The target is the exodeoxyribonuclease 7 small subunit from Coxiella burnetii.

Target sequence: MPRKKTENFNFEASLNELTALVEKLEQGDLTLEESLQNFERGVGLVRSCQQALSDAEQKVKVLINQDGAETLVPFELETKTD

Starting binder: MEYRFIARLMGEIIELFARVASTPDDLRALEEARRALERFERAIEEGEERKIKRAVKEAKRANLKILPLIKEKYRELVAAN

Structure prediction before any mutation:
Amino acid sequence: MPRKKTENFNFEASLNELTALVEKLEQGDLTLEESLQNFERGVGLVRSCQQALSDAEQKVKVLINQDGAETLVPFELETKTD
Amino acid sequence: MEYRFIARLMGEIIELFARVASTPDDLRALEEARRALERFERAIEEGEERKIKRAVKEAKRANLKILPLIKEKYRELVAAN
């Protein structure tokens, strides 16, 4: 069975959940137990987002490599050295 | 209160942003978030509750500013395909 889901949607949903967790930390009404649970969830979300960034970066590098094998050219966020 | 866990989470979010920060505005937001976290970590080490509560609020504010920037940068990275 395929396990693939919409990775882009998952990244943004994870960031939205992270935002909500950070806002809860700001409120000060959380118990210690709630704060710990939110922290553990937050770290898991960050780790998933890190992996999604790595996957997207590798996809860009593969597309550039079709031209010249192993030399990477940064994609155009800037016209100068990245 | 588990301020050390809060600081670790905020640090993870900042490092996530550091992966994608590229413009001068991004780098300024990154620097502000790092400075706020450093103040928070120092306050935790000193153990003074009033300083800790002030610093956590500042670090949270900086984190809340960079989270939507991370989302925008991801969209740009994916759209570059």

All structures and outcomes here are computed predictions, untested by experiment.

## Variant 1

In the starting binder, our first template, Phe5 touches target Leu36 and Phe39, Ile70 target Phe11 and Leu15, and Asn81 target Leu63. What does p.Phe5Val/p.Ile70Phe/p.Asn81Tyr do?

It is predicted to be severely damaging. Val5 loses target Leu36, Phe70 adds target Leu53, and Tyr81 leaves target Leu63. Binder Ile13 and Leu16 also lose contacts, suggesting disturbed central packing.

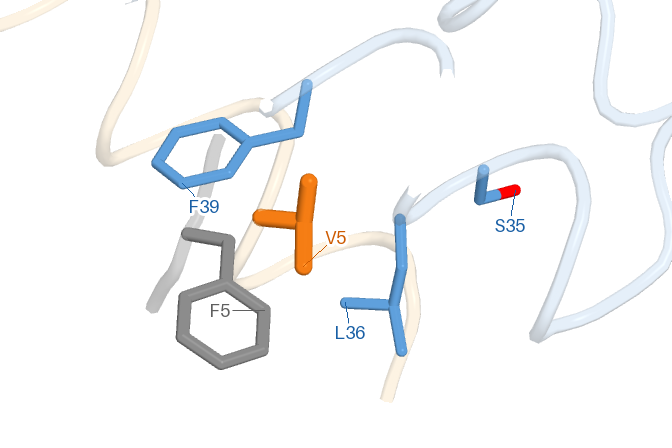
Binder p.Phe5Val, old side chain gray and new orange, with target Ser35, Leu36 and Phe39 in blue. These views use one predicted model apiece and draw its polar contacts as dashes; the text counts only contacts that most of the models share.

## Variant 2

Binder Lys60 lies against target Val22 and Glu26. How does shortening it fare in p.Phe5Leu/p.Lys60Ala/p.Asn81Gln?

The variant is predicted to be slightly damaging. Ala60 meets target Leu25 and Glu26, and Gln81 hydrogen-bonds to the target's Ala56 backbone. Leu5 loses target Leu36, which may outweigh these additions.

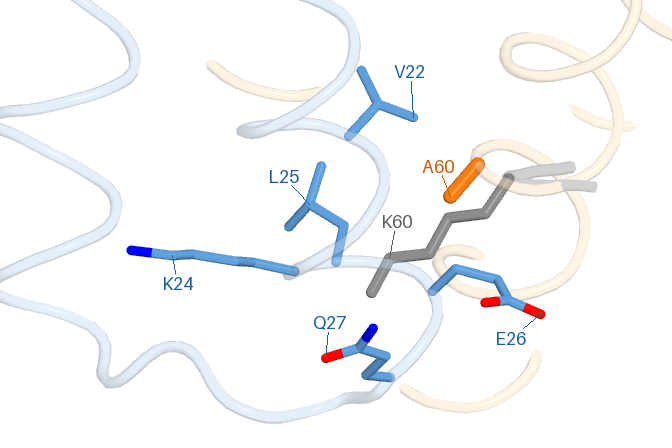
Binder p.Lys60Ala beside target Val22, Leu25 and Glu26.

## Variant 3

Binder Glu2 touches target Leu32, while Glu12 meets target Val46 and forms a salt bridge with target Arg47. Can p.Glu2Gln/p.Phe5Leu/p.Glu12Leu do without these charges?

It is predicted to be tolerated, and the template stays. Gln2 hydrogen-bonds to target Ser35 and the Leu30 backbone, and Leu12 touches target Val43 and Val46, perhaps offsetting the lost bridge.

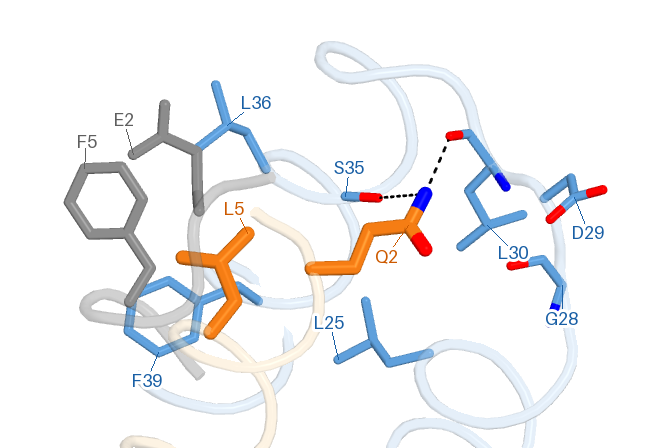
Binder p.Glu2Gln/p.Phe5Leu beside target Leu30, Ser35 and Phe39.

## Variant 4

Binder Ala80 only grazes target Phe75, and Phe5 rests on target Leu36 and Phe39. What about p.Phe5Leu/p.Ala80Leu?

This pair is predicted to be advantageous and becomes the template. Leu5 adds target Ser35, but Leu80 finds no lasting partner. Binder Val56 and Leu64 gain contacts, though nothing clearly explains the result.

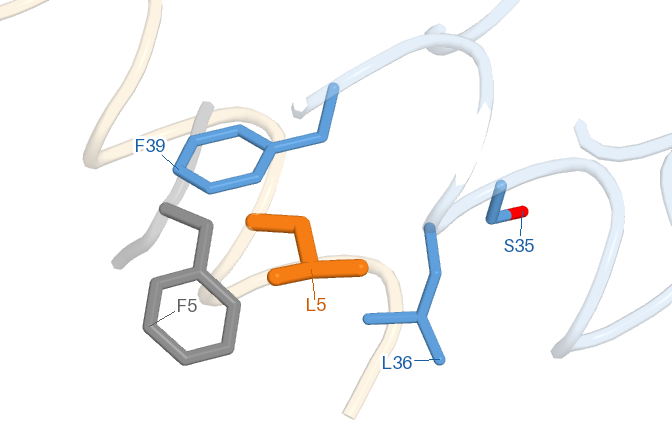
Binder p.Phe5Leu beside target Ser35, Leu36 and Phe39.

## Variant 5

Binder Tyr74 sits among target Phe11, Ala52 and Leu53, Glu2 skims target Leu32, and Glu12 pairs with target Arg47. What follows from p.Glu2Thr/p.Glu12Leu/p.Tyr74Glu?

The combination is predicted to be damaging. Thr2 hydrogen-bonds to the target's Leu25 backbone, Leu12 gives up the salt bridge, and Glu74 loses target Ala52. A charge in that hydrophobic patch is plausibly costly.

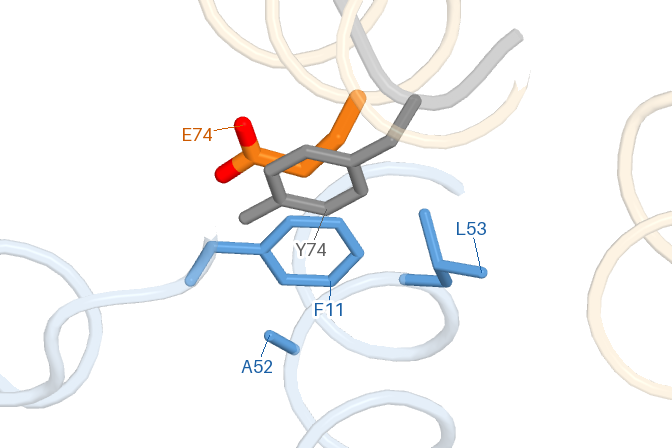
Binder p.Tyr74Glu beside target Phe11, Ala52 and Leu53.

## Variant 6

Binder Arg19 makes polar contacts with target Gln50, Ser54 and Glu57, while Leu5 touches target Ser35, Leu36 and Phe39. Where does p.Glu2Gln/p.Leu5Phe/p.Arg19Gln lead?

To a new template: it is predicted to be advantageous. Gln2 and Phe5 both engage target Leu32, and Gln19 meets target Leu53 while hydrogen-bonding to target Ser54. Broader packing may repay the lost salt bridge to target Glu57.

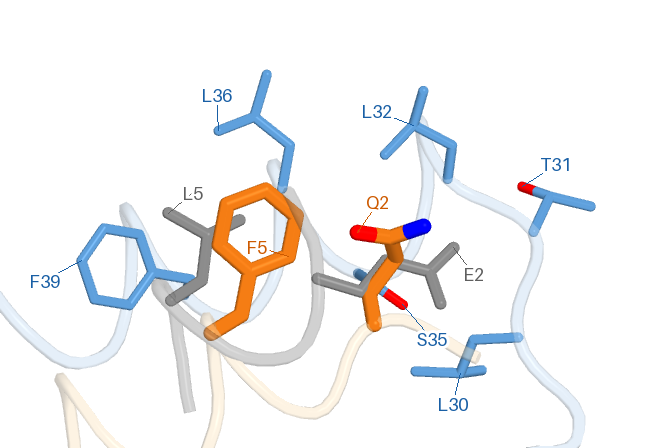
Binder p.Glu2Gln/p.Leu5Phe beside target Leu32, Ser35 and Phe39.

## Variant 7

Binder Phe5 now spans target Leu32, Ser35, Leu36 and Phe39; binder Lys51 has no stable partner. Does p.Phe5Leu/p.Lys51Glu matter?

Hardly: it is predicted to be tolerated, leaving the template unchanged. Glu51 stays unengaged and Leu5 loses only target Leu32, so leucine apparently covers enough of the patch.

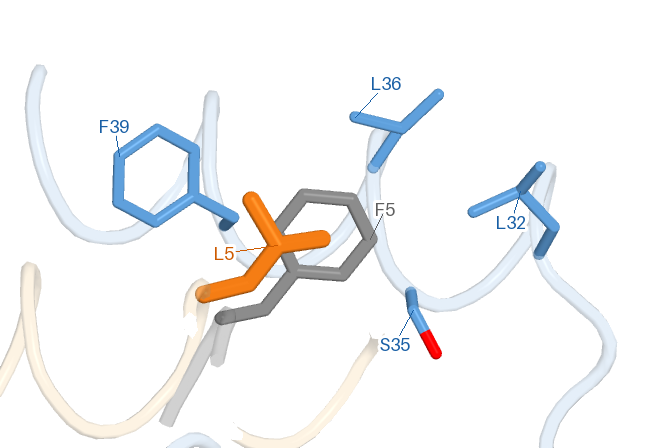
Binder p.Phe5Leu beside target Leu32, Leu36 and Phe39.

## Variant 8

Binder Leu64 covers target Thr19, Val22 and Glu23, and Asn81 touches target Lys59 and Leu63. What would you expect of p.Leu64Asp/p.Asn81Gln?

The mutations are predicted to be tolerated, but are not kept. Asp64 merely brushes target Thr19, while Gln81 hydrogen-bonds to the target's Ala56 backbone, possibly compensating.

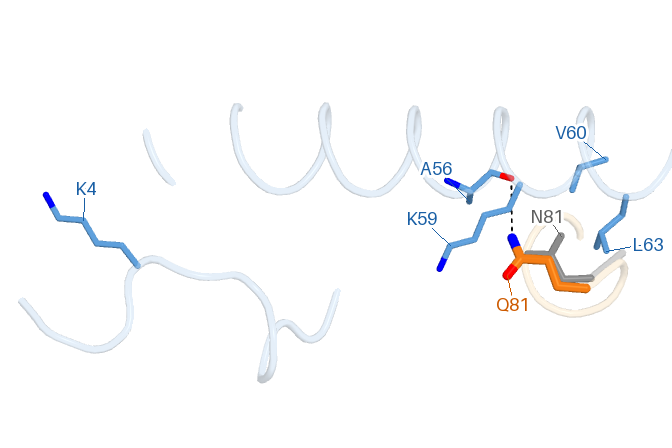
Binder p.Asn81Gln beside target Ala56, Lys59 and Leu63.

## Variant 9

Binder Val56 touches target Glu26, Leu64 the target's Val22 patch, and Ile70 target Phe11 and Leu15. How about p.Val56Asn/p.Leu64Lys/p.Ile70Phe?

Together they are predicted to be damaging. Asn56 hydrogen-bonds to target Glu26, Lys64 disengages, and Phe70 reaches target Leu53. Both variants with Phe70 suffer, hinting that the ring is too bulky, though neither isolates it.

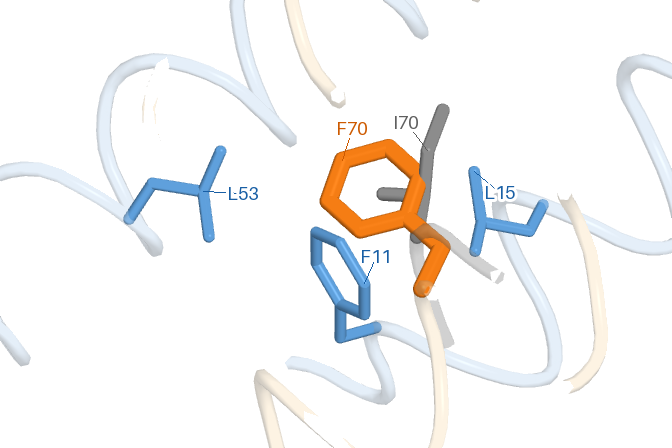
Binder p.Ile70Phe beside target Phe11, Leu15 and Leu53.

## Variant 10

Binder Ile6 touches target Val22, Leu25 and Glu26, Glu12 meets target Val46, and Lys60 forms a salt bridge with target Glu26. What comes of p.Ile6Asp/p.Glu12Ala/p.Lys60Ala?

Predicted to be slightly advantageous, this becomes the template. Asp6 hydrogen-bonds to target Ser35, Ala12 retains target Val46, and Ala60 meets target Leu25 and Glu26. Smaller side chains may let neighbors engage: binder Lys53 now pairs with target Asp29, and binder Arg61 reaches target Glu26.

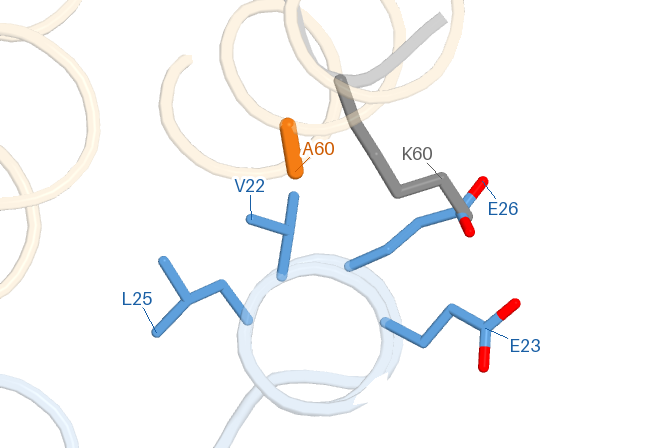
Binder p.Lys60Ala beside target Val22, Leu25 and Glu26.

## Variant 11

Binder Phe5 still reaches target Leu32, and Leu64 target Thr19, Val22 and Glu23. Can both shrink, in p.Phe5Leu/p.Leu64Ala?

The trimming is predicted to be tolerated, without displacing the template. Leu5 releases target Leu32 and Ala64 scarcely reaches target Val22, suggesting that binder Leu64 contributes little.

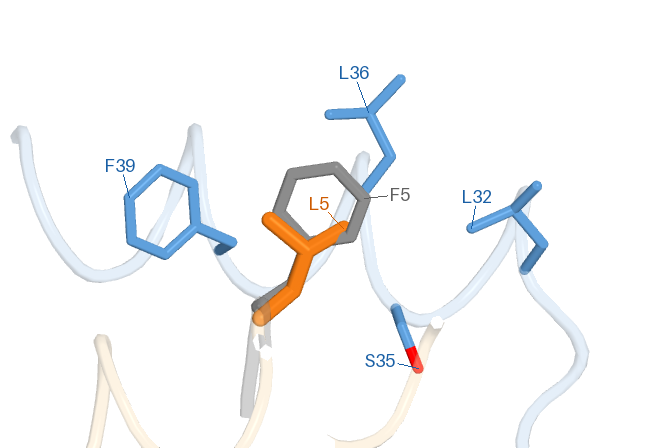
Binder p.Phe5Leu near target Leu32, Ser35 and Phe39.

## Variant 12

Binder Ala60 rests against target Leu25 and Glu26, and Asn81 against target Lys59. What do the longer side chains of p.Ala60Gln/p.Asn81Gln bring?

They are predicted to be neutral, so the template holds. Gln60 hydrogen-bonds to the target backbone at Val22 and Glu23, and Gln81 adds target Leu63. Binder Lys53 and Arg61 lose contacts, perhaps cancelling the gain.

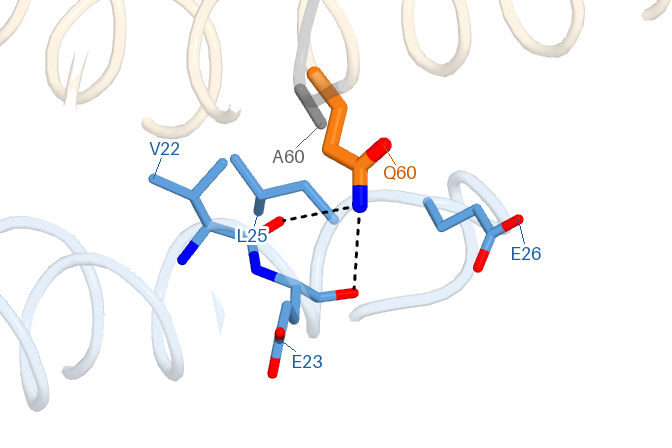
Binder p.Ala60Gln beside target Val22, Glu23 and Glu26.

## Variant 13

Binder Asp6, next to Phe5, touches target Leu25 and hydrogen-bonds to target Ser35. What happens when p.Phe5Leu/p.Asp6Asn removes its charge?

This is predicted to be tolerated, and is not carried forward. Leu5 again loses target Leu32, but Asn6 preserves both contacts, so the charge seems dispensable.

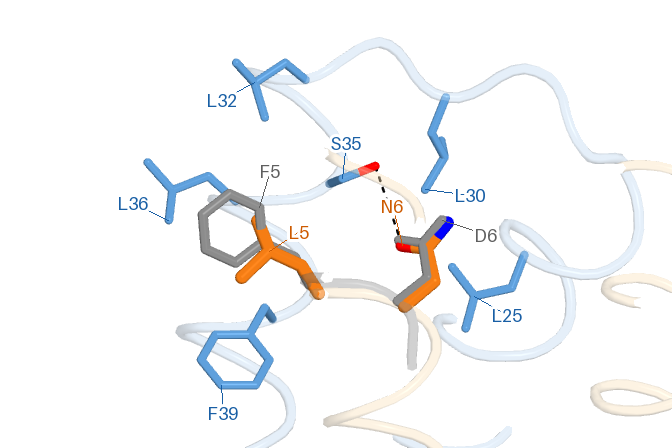
Binder p.Phe5Leu/p.Asp6Asn beside target Leu25, Ser35 and Phe39.

## Variant 14

Binder Leu9 touches target Phe39 and Gly42, Asp6 bonds to target Ser35, and Lys57 grazes target Glu26. Does p.Asp6Ser/p.Leu9Met/p.Lys57Val shift the balance?

No: it is predicted to be tolerated, and the template remains. Met9 extends to target Leu21, Val22, Leu25 and Asn38, and Val57 meets target Glu26. Ser6 loses the hydrogen bond, possibly offsetting that packing.

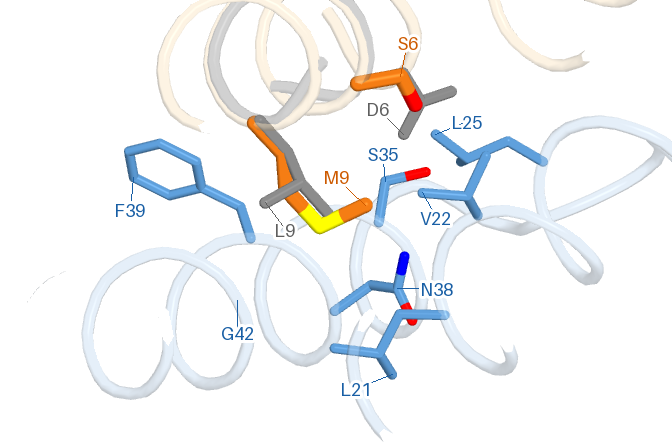
Binder p.Asp6Ser/p.Leu9Met beside target Leu21, Leu25, Ser35 and Phe39.

## Variant 15

Binder Phe5 and Asp6 both contact target Ser35, and Ala12 target Val46. What if all become leucine, in p.Phe5Leu/p.Asp6Leu/p.Ala12Leu?

The set is predicted to be slightly damaging. Leu6 lies against target Val22, Leu25 and Glu26 without the hydrogen bond, Leu5 loses target Leu32, and Leu12 adds no partner. Lost polar contacts, including binder Lys53's salt bridge, may contribute.

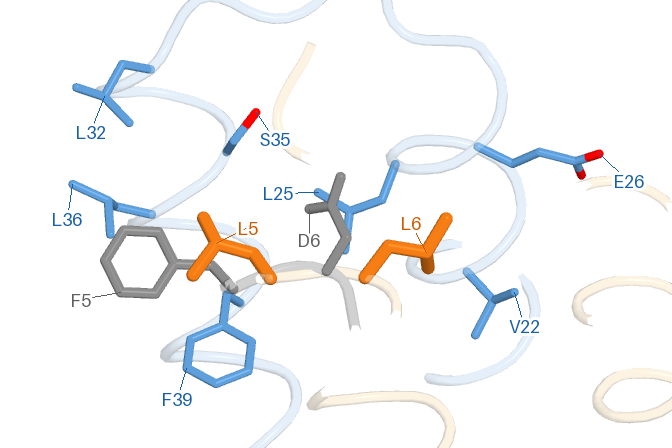
Binder p.Phe5Leu/p.Asp6Leu beside target Val22, Leu25 and Ser35.

## Variant 16

Binder Leu64 touches target Glu23, Ala12 target Val46, and Phe5 the target's Phe39 patch. How does p.Phe5Leu/p.Ala12Gln/p.Leu64Asp fare?

It is predicted to be tolerated, with no gain. Leu5 retains target Phe39 and Gln12 target Val46. Asp64 approaches the like charges of target Glu23 and Glu26, and the contacts do not explain the lack of a penalty.

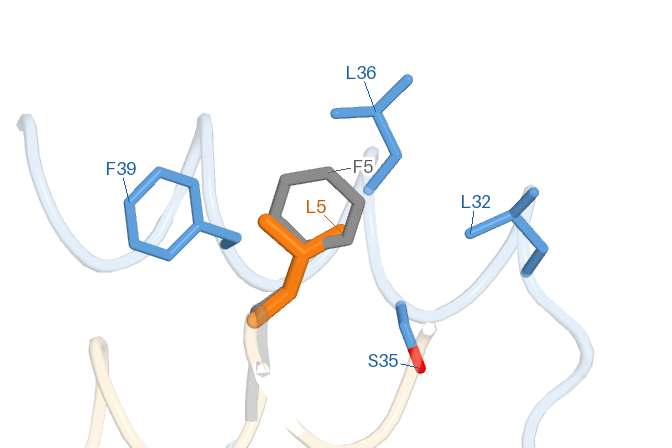
Binder p.Phe5Leu near target Leu32, Leu36 and Phe39.

## What does this target want?

The best design is variant 10, predicted to be strongly advantageous over the start. It carries p.Glu2Gln/p.Ile6Asp/p.Glu12Ala/p.Arg19Gln/p.Lys60Ala/p.Ala80Leu.

Final binder: MQYRFDARLMGAIIELFAQVASTPDDLRALEEARRALERFERAIEEGEERKIKRAVKEAARANLKILPLIKEKYRELVALN

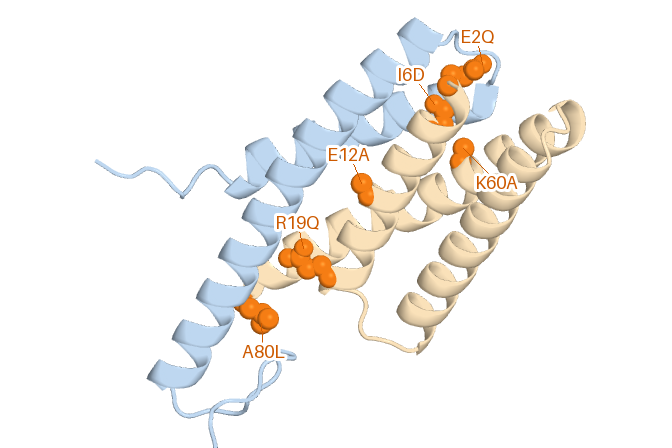
The final complex, target pale blue and binder pale orange, with side chains that differ from the start as orange spheres.

The predictions favor a hydrophobic face built from two binder helices. On the first, Phe or Leu at 5 and Leu or Met at 9 cover target Phe39, while Leu16 and Val20 meet target Leu53. On the other, Ile70 and Tyr74 cover target Phe11, and Leu67 target Leu18. Binder positions 16, 20 and 67 are never varied, so their roles rest on modelled contacts alone.

Around that face, the predictions favor Gln at binder positions 2 and 19, Asp or Asn at 6 facing target Ser35, and Ala or Gln at 60; positions 12 and 64 are more permissive. Because mutations come in groups, the cautions are inferences: avoid Val at 5, Phe at 70, Glu at 74 and Tyr at 81.